Interviewer: The target is an SH3 domain-containing protein from Oxalobacteraceae: MKKPLAATFLLAMCGFSPAMAQEQPPANFDNWGVCPFECCTYRDWTAEAAVPVHASRSELSPITFQLKPHEHVDALTGVVVTEKAGVIRVNRPVRDGYLPESAAPQLSLKAGDIVYLLAPLGEGAYLYWYRGKVYRSGPDMAAMPGVDGKAARMTWWKLVRNHAGKMGWTTSNKFSNADSCG

The starting minibinder is: MPKFTKEELNKLLDEATDLLGEGKLTASNKEKVKKIVPLLIAVLYDEDGKKHKIDMKEAEEEVEKIAKQ

This is the structural model for those sequences.
Amino acid sequence: MKKPLAATFLLAMCGFSPAMAQEQPPANFDNWGVCPFECCTYRDWTAEAAVPVHASRSELSPITFQLKPHEHVDALTGVVVTEKAGVIRVNRPVRDGYLPESAAPQLSLKAGDIVYLLAPLGEGAYLYWYRGKVYRSGPDMAAMPGVDGKAARMTWWKLVRNHAGKMGWTTSNKFSNADSCG
Amino acid sequence: MPKFTKEELNKLLDEATDLLGEGKLTASNKEKVKKIVPLLIAVLYDEDGKKHKIDMKEAEEEVEKIAKQ
Repeated sequence: MKKPLAATFLLAMCGFSPAMAQEQPPANFDNWGVCPFECCTYRDWTAEAAVPVHASRSELSPITFQLKPHEHVDALTGVVVTEKAGVIRVNRPVRDGYLPESAAPQLSLKAGDIVYLLAPLGEGAYLYWYRGKVYRSGPDMAAMPGVDGKAARMTWWKLVRNHAGKMGWTTSNKFSNADSCG
Repeated sequence: MPKFTKEELNKLLDEATDLLGEGKLTASNKEKVKKIVPLLIAVLYDEDGKKHKIDMKEAEEEVEKIAKQ
């Protein structure tokens, strides 16, 4: 009489992948401090219309106060929320991937590499995600056309404070003096 | 330990948001500052600063340290 032998073997993780270093950013990625157009600056803004200001970064959150037309506000900062990143396929070898602490590019990208567009910075420049890290585009990447017209889907939430010291969030763009290029 | 006044909290918020706007923070320092800003807003908005006082002392020290770099 033979006893059945139960053999449990662990398959080694044989899951090689081609170098799909295409880790995507999380959905709803927060880009704090980004001012998402050319010459965009925070601080001394003026409301151009009535502006509702919400308790949180949600249009469904309560309105805590309303700015009046011509009311001066302190635009403290903002967050560009990237709900869905854009996709850019690199079309030629390029040195890129700039960080604030270095003038030198950190990446050697090649044709076929994928980067994920997070937020525009103006003049064709943008922030992008590559392999778990956020970089600023340089001139060569800024000139590179996007893939299939895929753009980031994003919402710009501005943090404003009125003269009474009340603070809140708005997606309104009805402000003057947000553009420092005059 | 005395709690932060509203003026002190607003001044710290101004410093933290200025650091974000300057665009010169390292990735590590930016992560620290962007975590501090929501806490400051929560304290100022909620007017319950004692609930966050341990984090507020650390937040103040971290912002001042970063601002001096």

All structures and outcomes here are computational predictions of the interface, not measurements.

For binding, do we keep or toss G21->N?

Designer: Keep; predicted binding improves greatly. Glycine in the binder's first helix makes no lasting contact. Asparagine rests against target Y42 and T77 and hydrogen-bonds to T77 and the L76 backbone. This new anchor apparently outweighs the loss of the links from binder D14, T17 and D18 to target R43. The variant becomes the parent sequence.

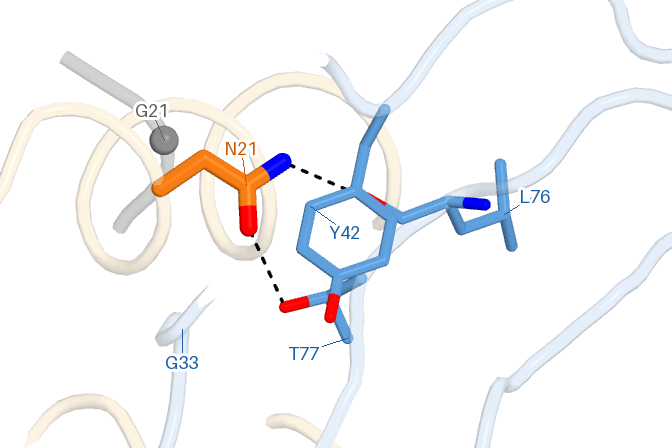
G21->N beside target Y42, L76 and T77, with the old side chain gray, the new one orange and target residues blue. Throughout, dashed lines are the polar contacts of just the one model drawn; the discussion ignores those that don't recur across predictions.

Interviewer: Is L20->M likely to hurt the interaction?

Designer: Yes, the prediction is far worse. Both side chains reach from the first helix to target W32, but binder K30 loses its hold on that tryptophan, and binder T26 leaves target E101. Branched leucine may seat this region better than flexible methionine.

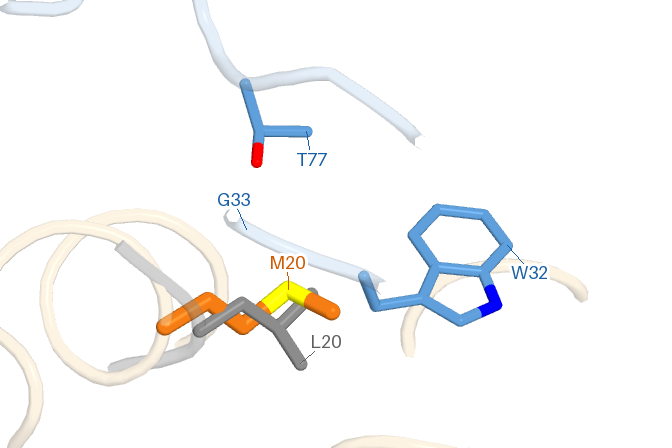
L20->M with target W32, G33 and T77.

Interviewer: How does N21->V rank against the parent sequence?

Designer: Far below it in predicted binding. Valine still meets target Y42, but its side chain cannot hydrogen-bond to L76 or T77. The binder shifts and loses contacts with target W32 and E101, suggesting that asparagine's amide helps fix its placement.

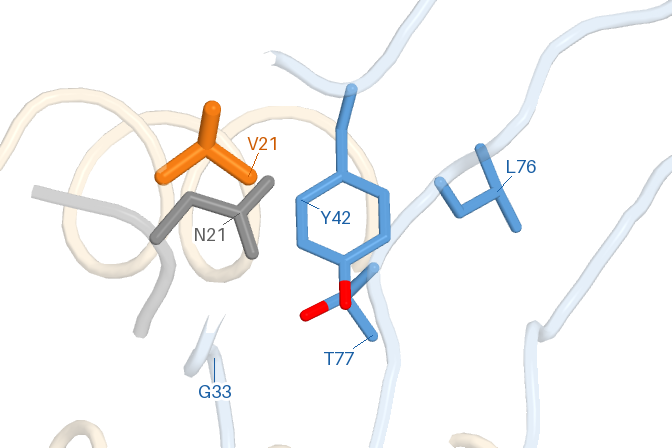
N21->V near target Y42, L76 and T77.

Interviewer: T17->M/G23->F: keep or toss?

Designer: Toss; modelled binding worsens sharply, and the binder cannot be placed reliably. In the parent sequence, first-helix T17 lies against target L76 and T77, while loop residue G23 grazes target P100. Either larger replacement might fit poorly, but their effects cannot be separated.

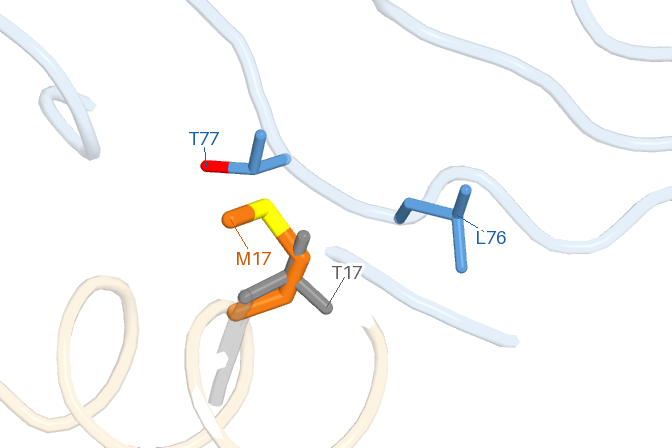
T17->M with target L76 and T77.

Interviewer: Would Y45->F weaken the interaction?

Designer: Yes, it is predicted to. Tyrosine in the binder's second helix touches target M167 and hydrogen-bonds to its backbone. Phenylalanine keeps the touch and adds target A55, but lacks the hydroxyl, which may explain the drop. Contacts elsewhere with target L76, E101 and W32 also go.

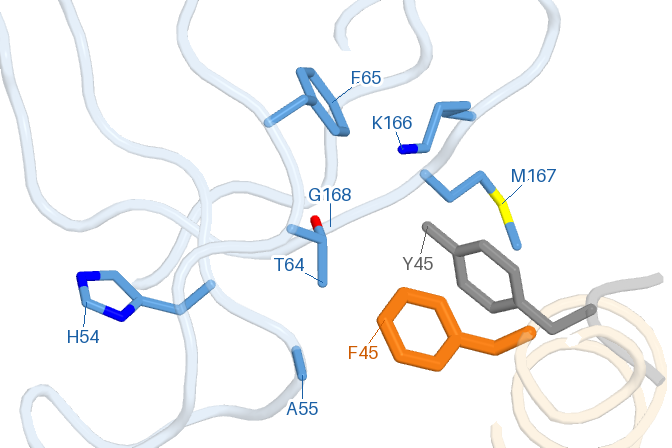
Y45->F among target residues including A55 and M167.

Interviewer: Where does D14->N/L20->V rank?

Designer: Far below the parent sequence, as computed. In the first helix, asparagine turns a salt bridge with target R161 into a hydrogen bond, and the shorter valine meets target G33 instead of W32. Lost charge attraction and lost ring contact could both contribute.

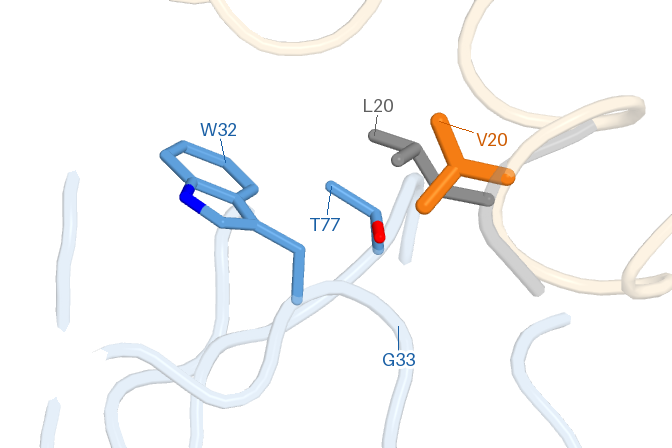
L20->V beside target W32, G33 and T77.

Interviewer: Do we keep G23->I/P38->I?

Designer: Toss it; the prediction is much worse, with no trustworthy bound arrangement. Beforehand, binder G23 skims target P100, and P38 in the second helix leans on target W32. Isoleucine might strain the glycine's loop or crowd the tryptophan, but neither mutation is isolated.

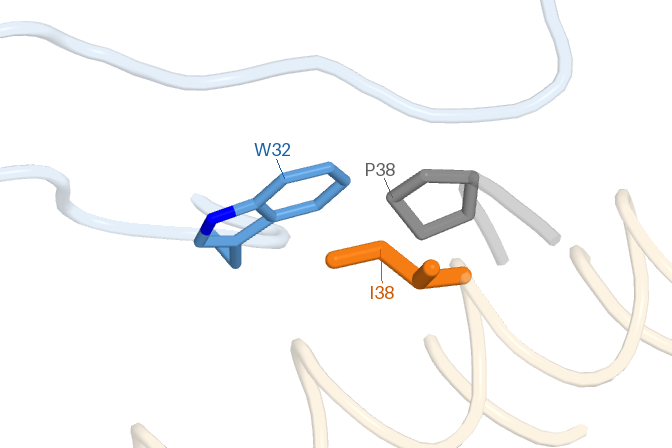
P38->I near target W32, with the variant laid onto the parent sequence's pose.

Interviewer: Is L20->M/L25->M likely to do harm?

Designer: Yes, expected binding falls. Binder M20 touches target G33 and T77 as well as W32, while loop position 25 still only brushes target P100. Links to target R43 return, but binder K30 loses target W32 and binder I41 loses target M167. Both M20 variants thus disturb K30, a possible shared cause.

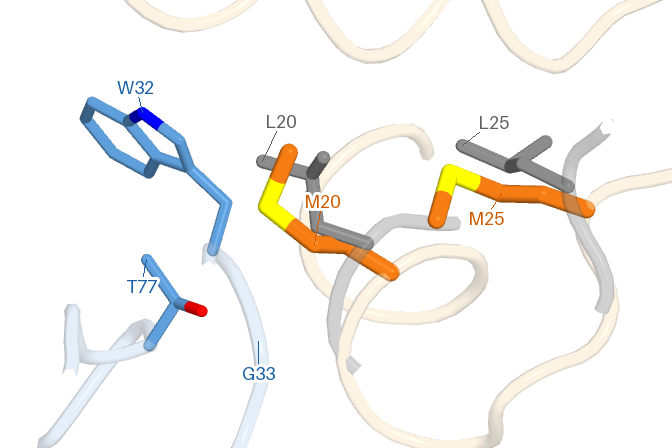
L20->M/L25->M with target W32, G33 and T77.

Interviewer: How does P38->Q/Y45->T compare with the parent sequence?

Designer: Above it in predicted binding, so both mutations carry forward into the new parent sequence. Glutamine maintains contact with target W32, while threonine gives up the hydrogen bond to target M167 and hardly reaches it. Elsewhere, binder N10 settles against target R161, and binder D14 gains a salt bridge and a backbone hydrogen bond with target R43. Replacing proline may relax the second helix, but neither mutation can take sole credit.

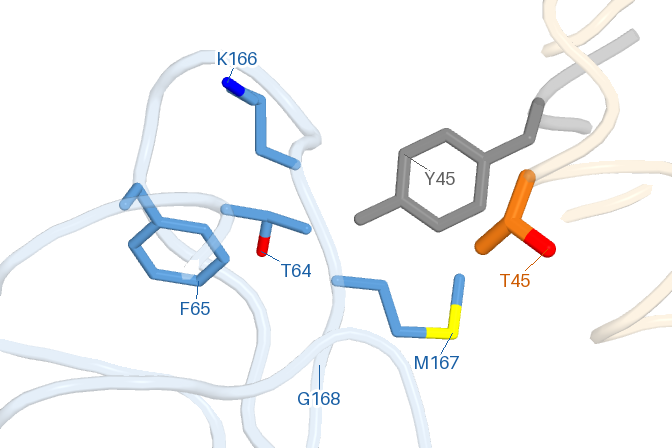
Y45->T among target residues including K166, M167 and G168.

Interviewer: D18->I: keep or toss?

Designer: Toss; computed binding drops steeply. This first-helix aspartate forms a salt bridge with target R43. Isoleucine finds no stable partner and the binder sits differently, so the charge pair probably helps orient it.

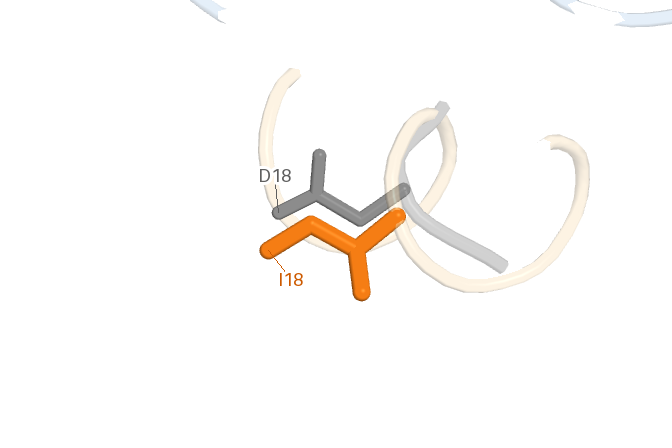
D18->I, with the old binder laid onto the new pose and no target residue close enough to draw.

Interviewer: Would A27->E hurt?

Designer: No, the predicted interaction stays about the same. Neither side chain engages the target from this second-helix position. Binder V37 and I41 lose contact with target W32 at no evident cost. The parent sequence stays as it is.

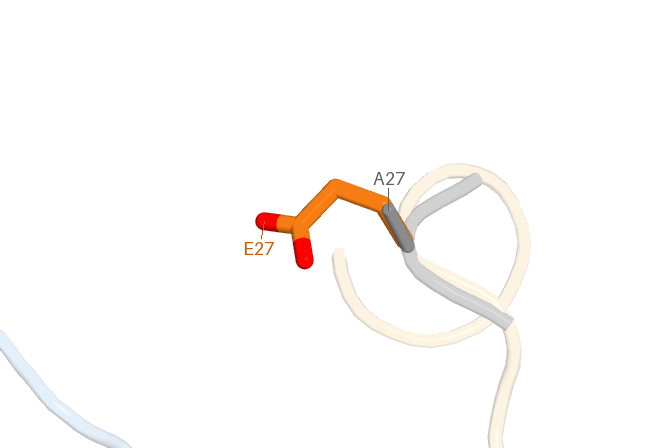
A27->E, with no target residue near enough to show.

Interviewer: How should N10->Y/Q38->Y rank?

Designer: Below the parent sequence, by prediction. In the first helix, Y10 still touches target R161 but trades that hydrogen bond for one to the target's G165 backbone. Binder Y38 stays on target W32 and hydrogen-bonds to R57, while binder I41 loses W32. With gains alongside losses, the contacts do not clearly explain the decline.

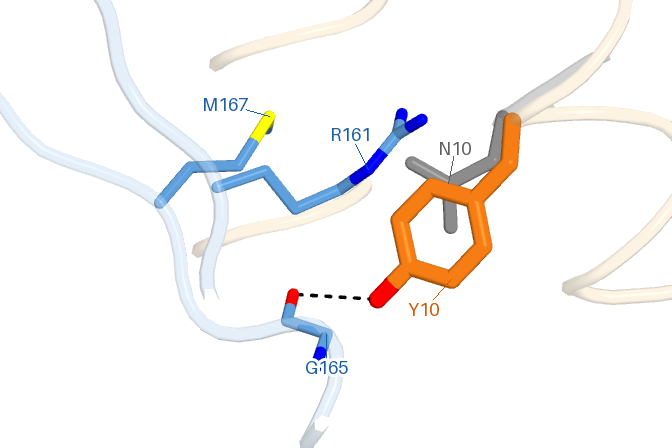
N10->Y beside target R161, G165 and M167.

Interviewer: Keep or toss G23->A/T26->S?

Designer: Toss; modelled binding worsens. In the binder's loop, alanine grazes target P100 as glycine does. Serine lacks threonine's methyl group and, instead of resting on target E101, only skims it and P100. Some contacts with target R161 and R43 disappear too, so small loop changes may be felt along the first helix.

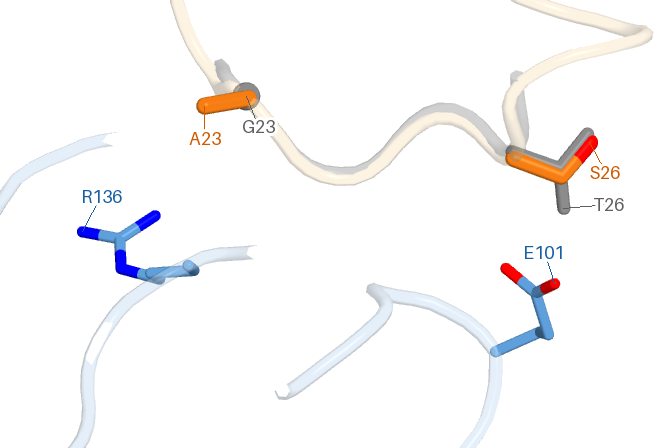
G23->A/T26->S with target E101 and R136.

Interviewer: Is T45->V likely to weaken binding?

Designer: Yes, that is the prediction. Valine sits more closely against target M167, yet binder D14 and T17 lose hydrogen bonds to target R43, and binder V37 leaves target W32. As with phenylalanine here, removing a hydroxyl is unfavorable, hinting that this position prefers some polarity.

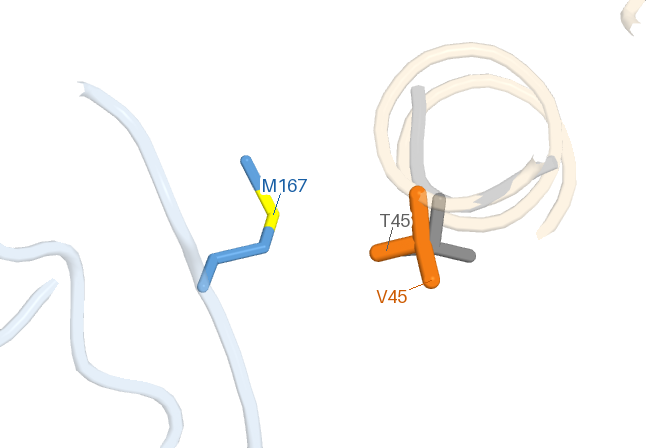
T45->V next to target M167.

Interviewer: Where does T17->Y/G23->M stand?

Designer: Far below the parent sequence in the predictions, with no dependable placement. Binder T17 normally hydrogen-bonds to target R43 while nestling against L76 and T77, where tyrosine may be too bulky. Losing the flexible loop glycine near target P100 could also be responsible.

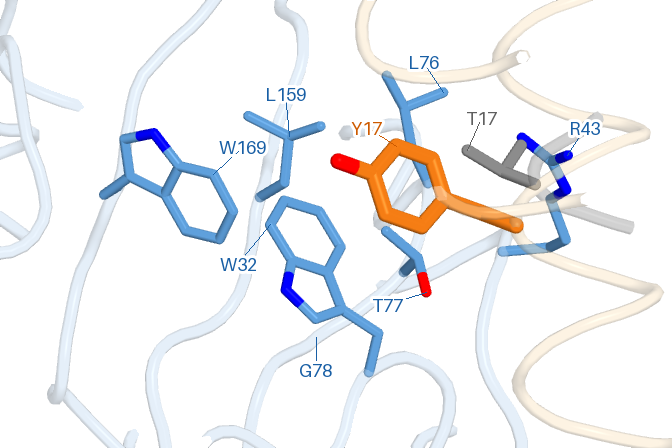
T17->Y laid onto the parent sequence's pose, among target residues including R43, L76 and T77.

Interviewer: L39->K: keep or toss?

Designer: Either; predicted binding is essentially unaffected. Neither residue has a lasting target contact from this second-helix site, which probably explains why a charge is tolerated. The parent sequence retains leucine.

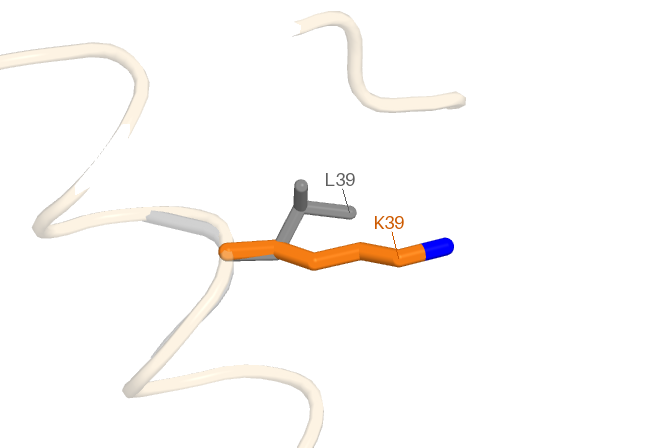
L39->K, with no target residue close enough to draw.

Interviewer: Would N10->S harm the interaction?

Designer: No, it is expected to stay about the same. The shorter serine loses the hydrogen bond to target R161 and scarcely reaches it, and binder I41 slips off target W32. Those contacts seem dispensable, though the parent sequence keeps N10.

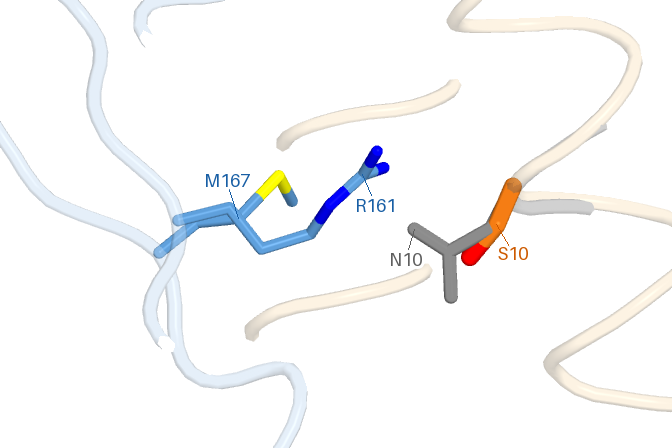
N10->S with target R161 and M167.

Interviewer: How does L20->K rank?

Designer: Far below the parent sequence in computed binding. Lysine meets target G33 instead of W32, and several first-helix contacts with target R43 and R161 vanish. A flexible, charged side chain is probably a poor substitute for leucine against the aromatic ring.

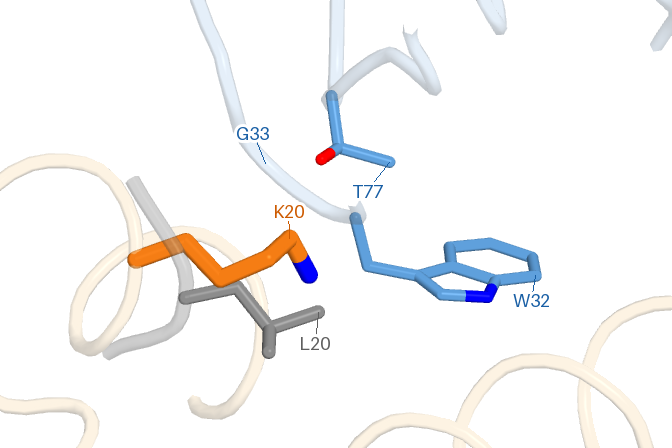
L20->K beside target W32, G33 and T77.

Interviewer: Which design ranks highest overall?

Designer: The one carrying G21->N/P38->Q/Y45->T, which has a confidently modelled interface and is predicted to bind far better than the start: MPKFTKEELNKLLDEATDLLNEGKLTASNKEKVKKIVQLLIAVLTDEDGKKHKIDMKEAEEEVEKIAKQ

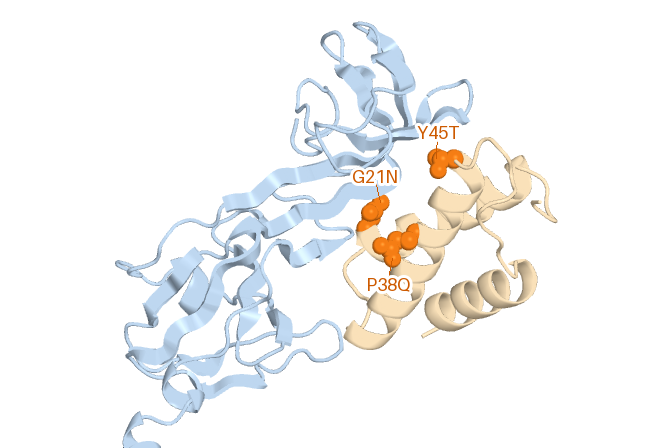
The whole final complex, with the target pale blue, the binder pale orange and the side chains that differ from the start as orange spheres.

Interviewer: What does this target want from a binder?

Designer: The predictions favor a first helix with asparagine at 21, hydrogen-bonding to target L76 and T77, and leucine at 20 against target W32. They favor aspartate at 18 facing target R43. Aspartate at 14, pairing with target R43 and R161, also looks useful, as do threonines at 17 and 26 and glycine at 23, though that evidence comes only from paired mutations.

In the second helix, binder K30, K34, V37, Q38 and I41 gather around target W32, while the binder's hydrophobic L13, I41 and L44 cover target M167. Glutamine at 38 and threonine at 45 are favored as a pair, and positions 10, 27 and 39 tolerate serine, glutamate and lysine respectively.

The predictions argue against replacing binder L20, putting hydrophobic residues at 18, 21 or 45, and adding bulk at 17 and 23 together.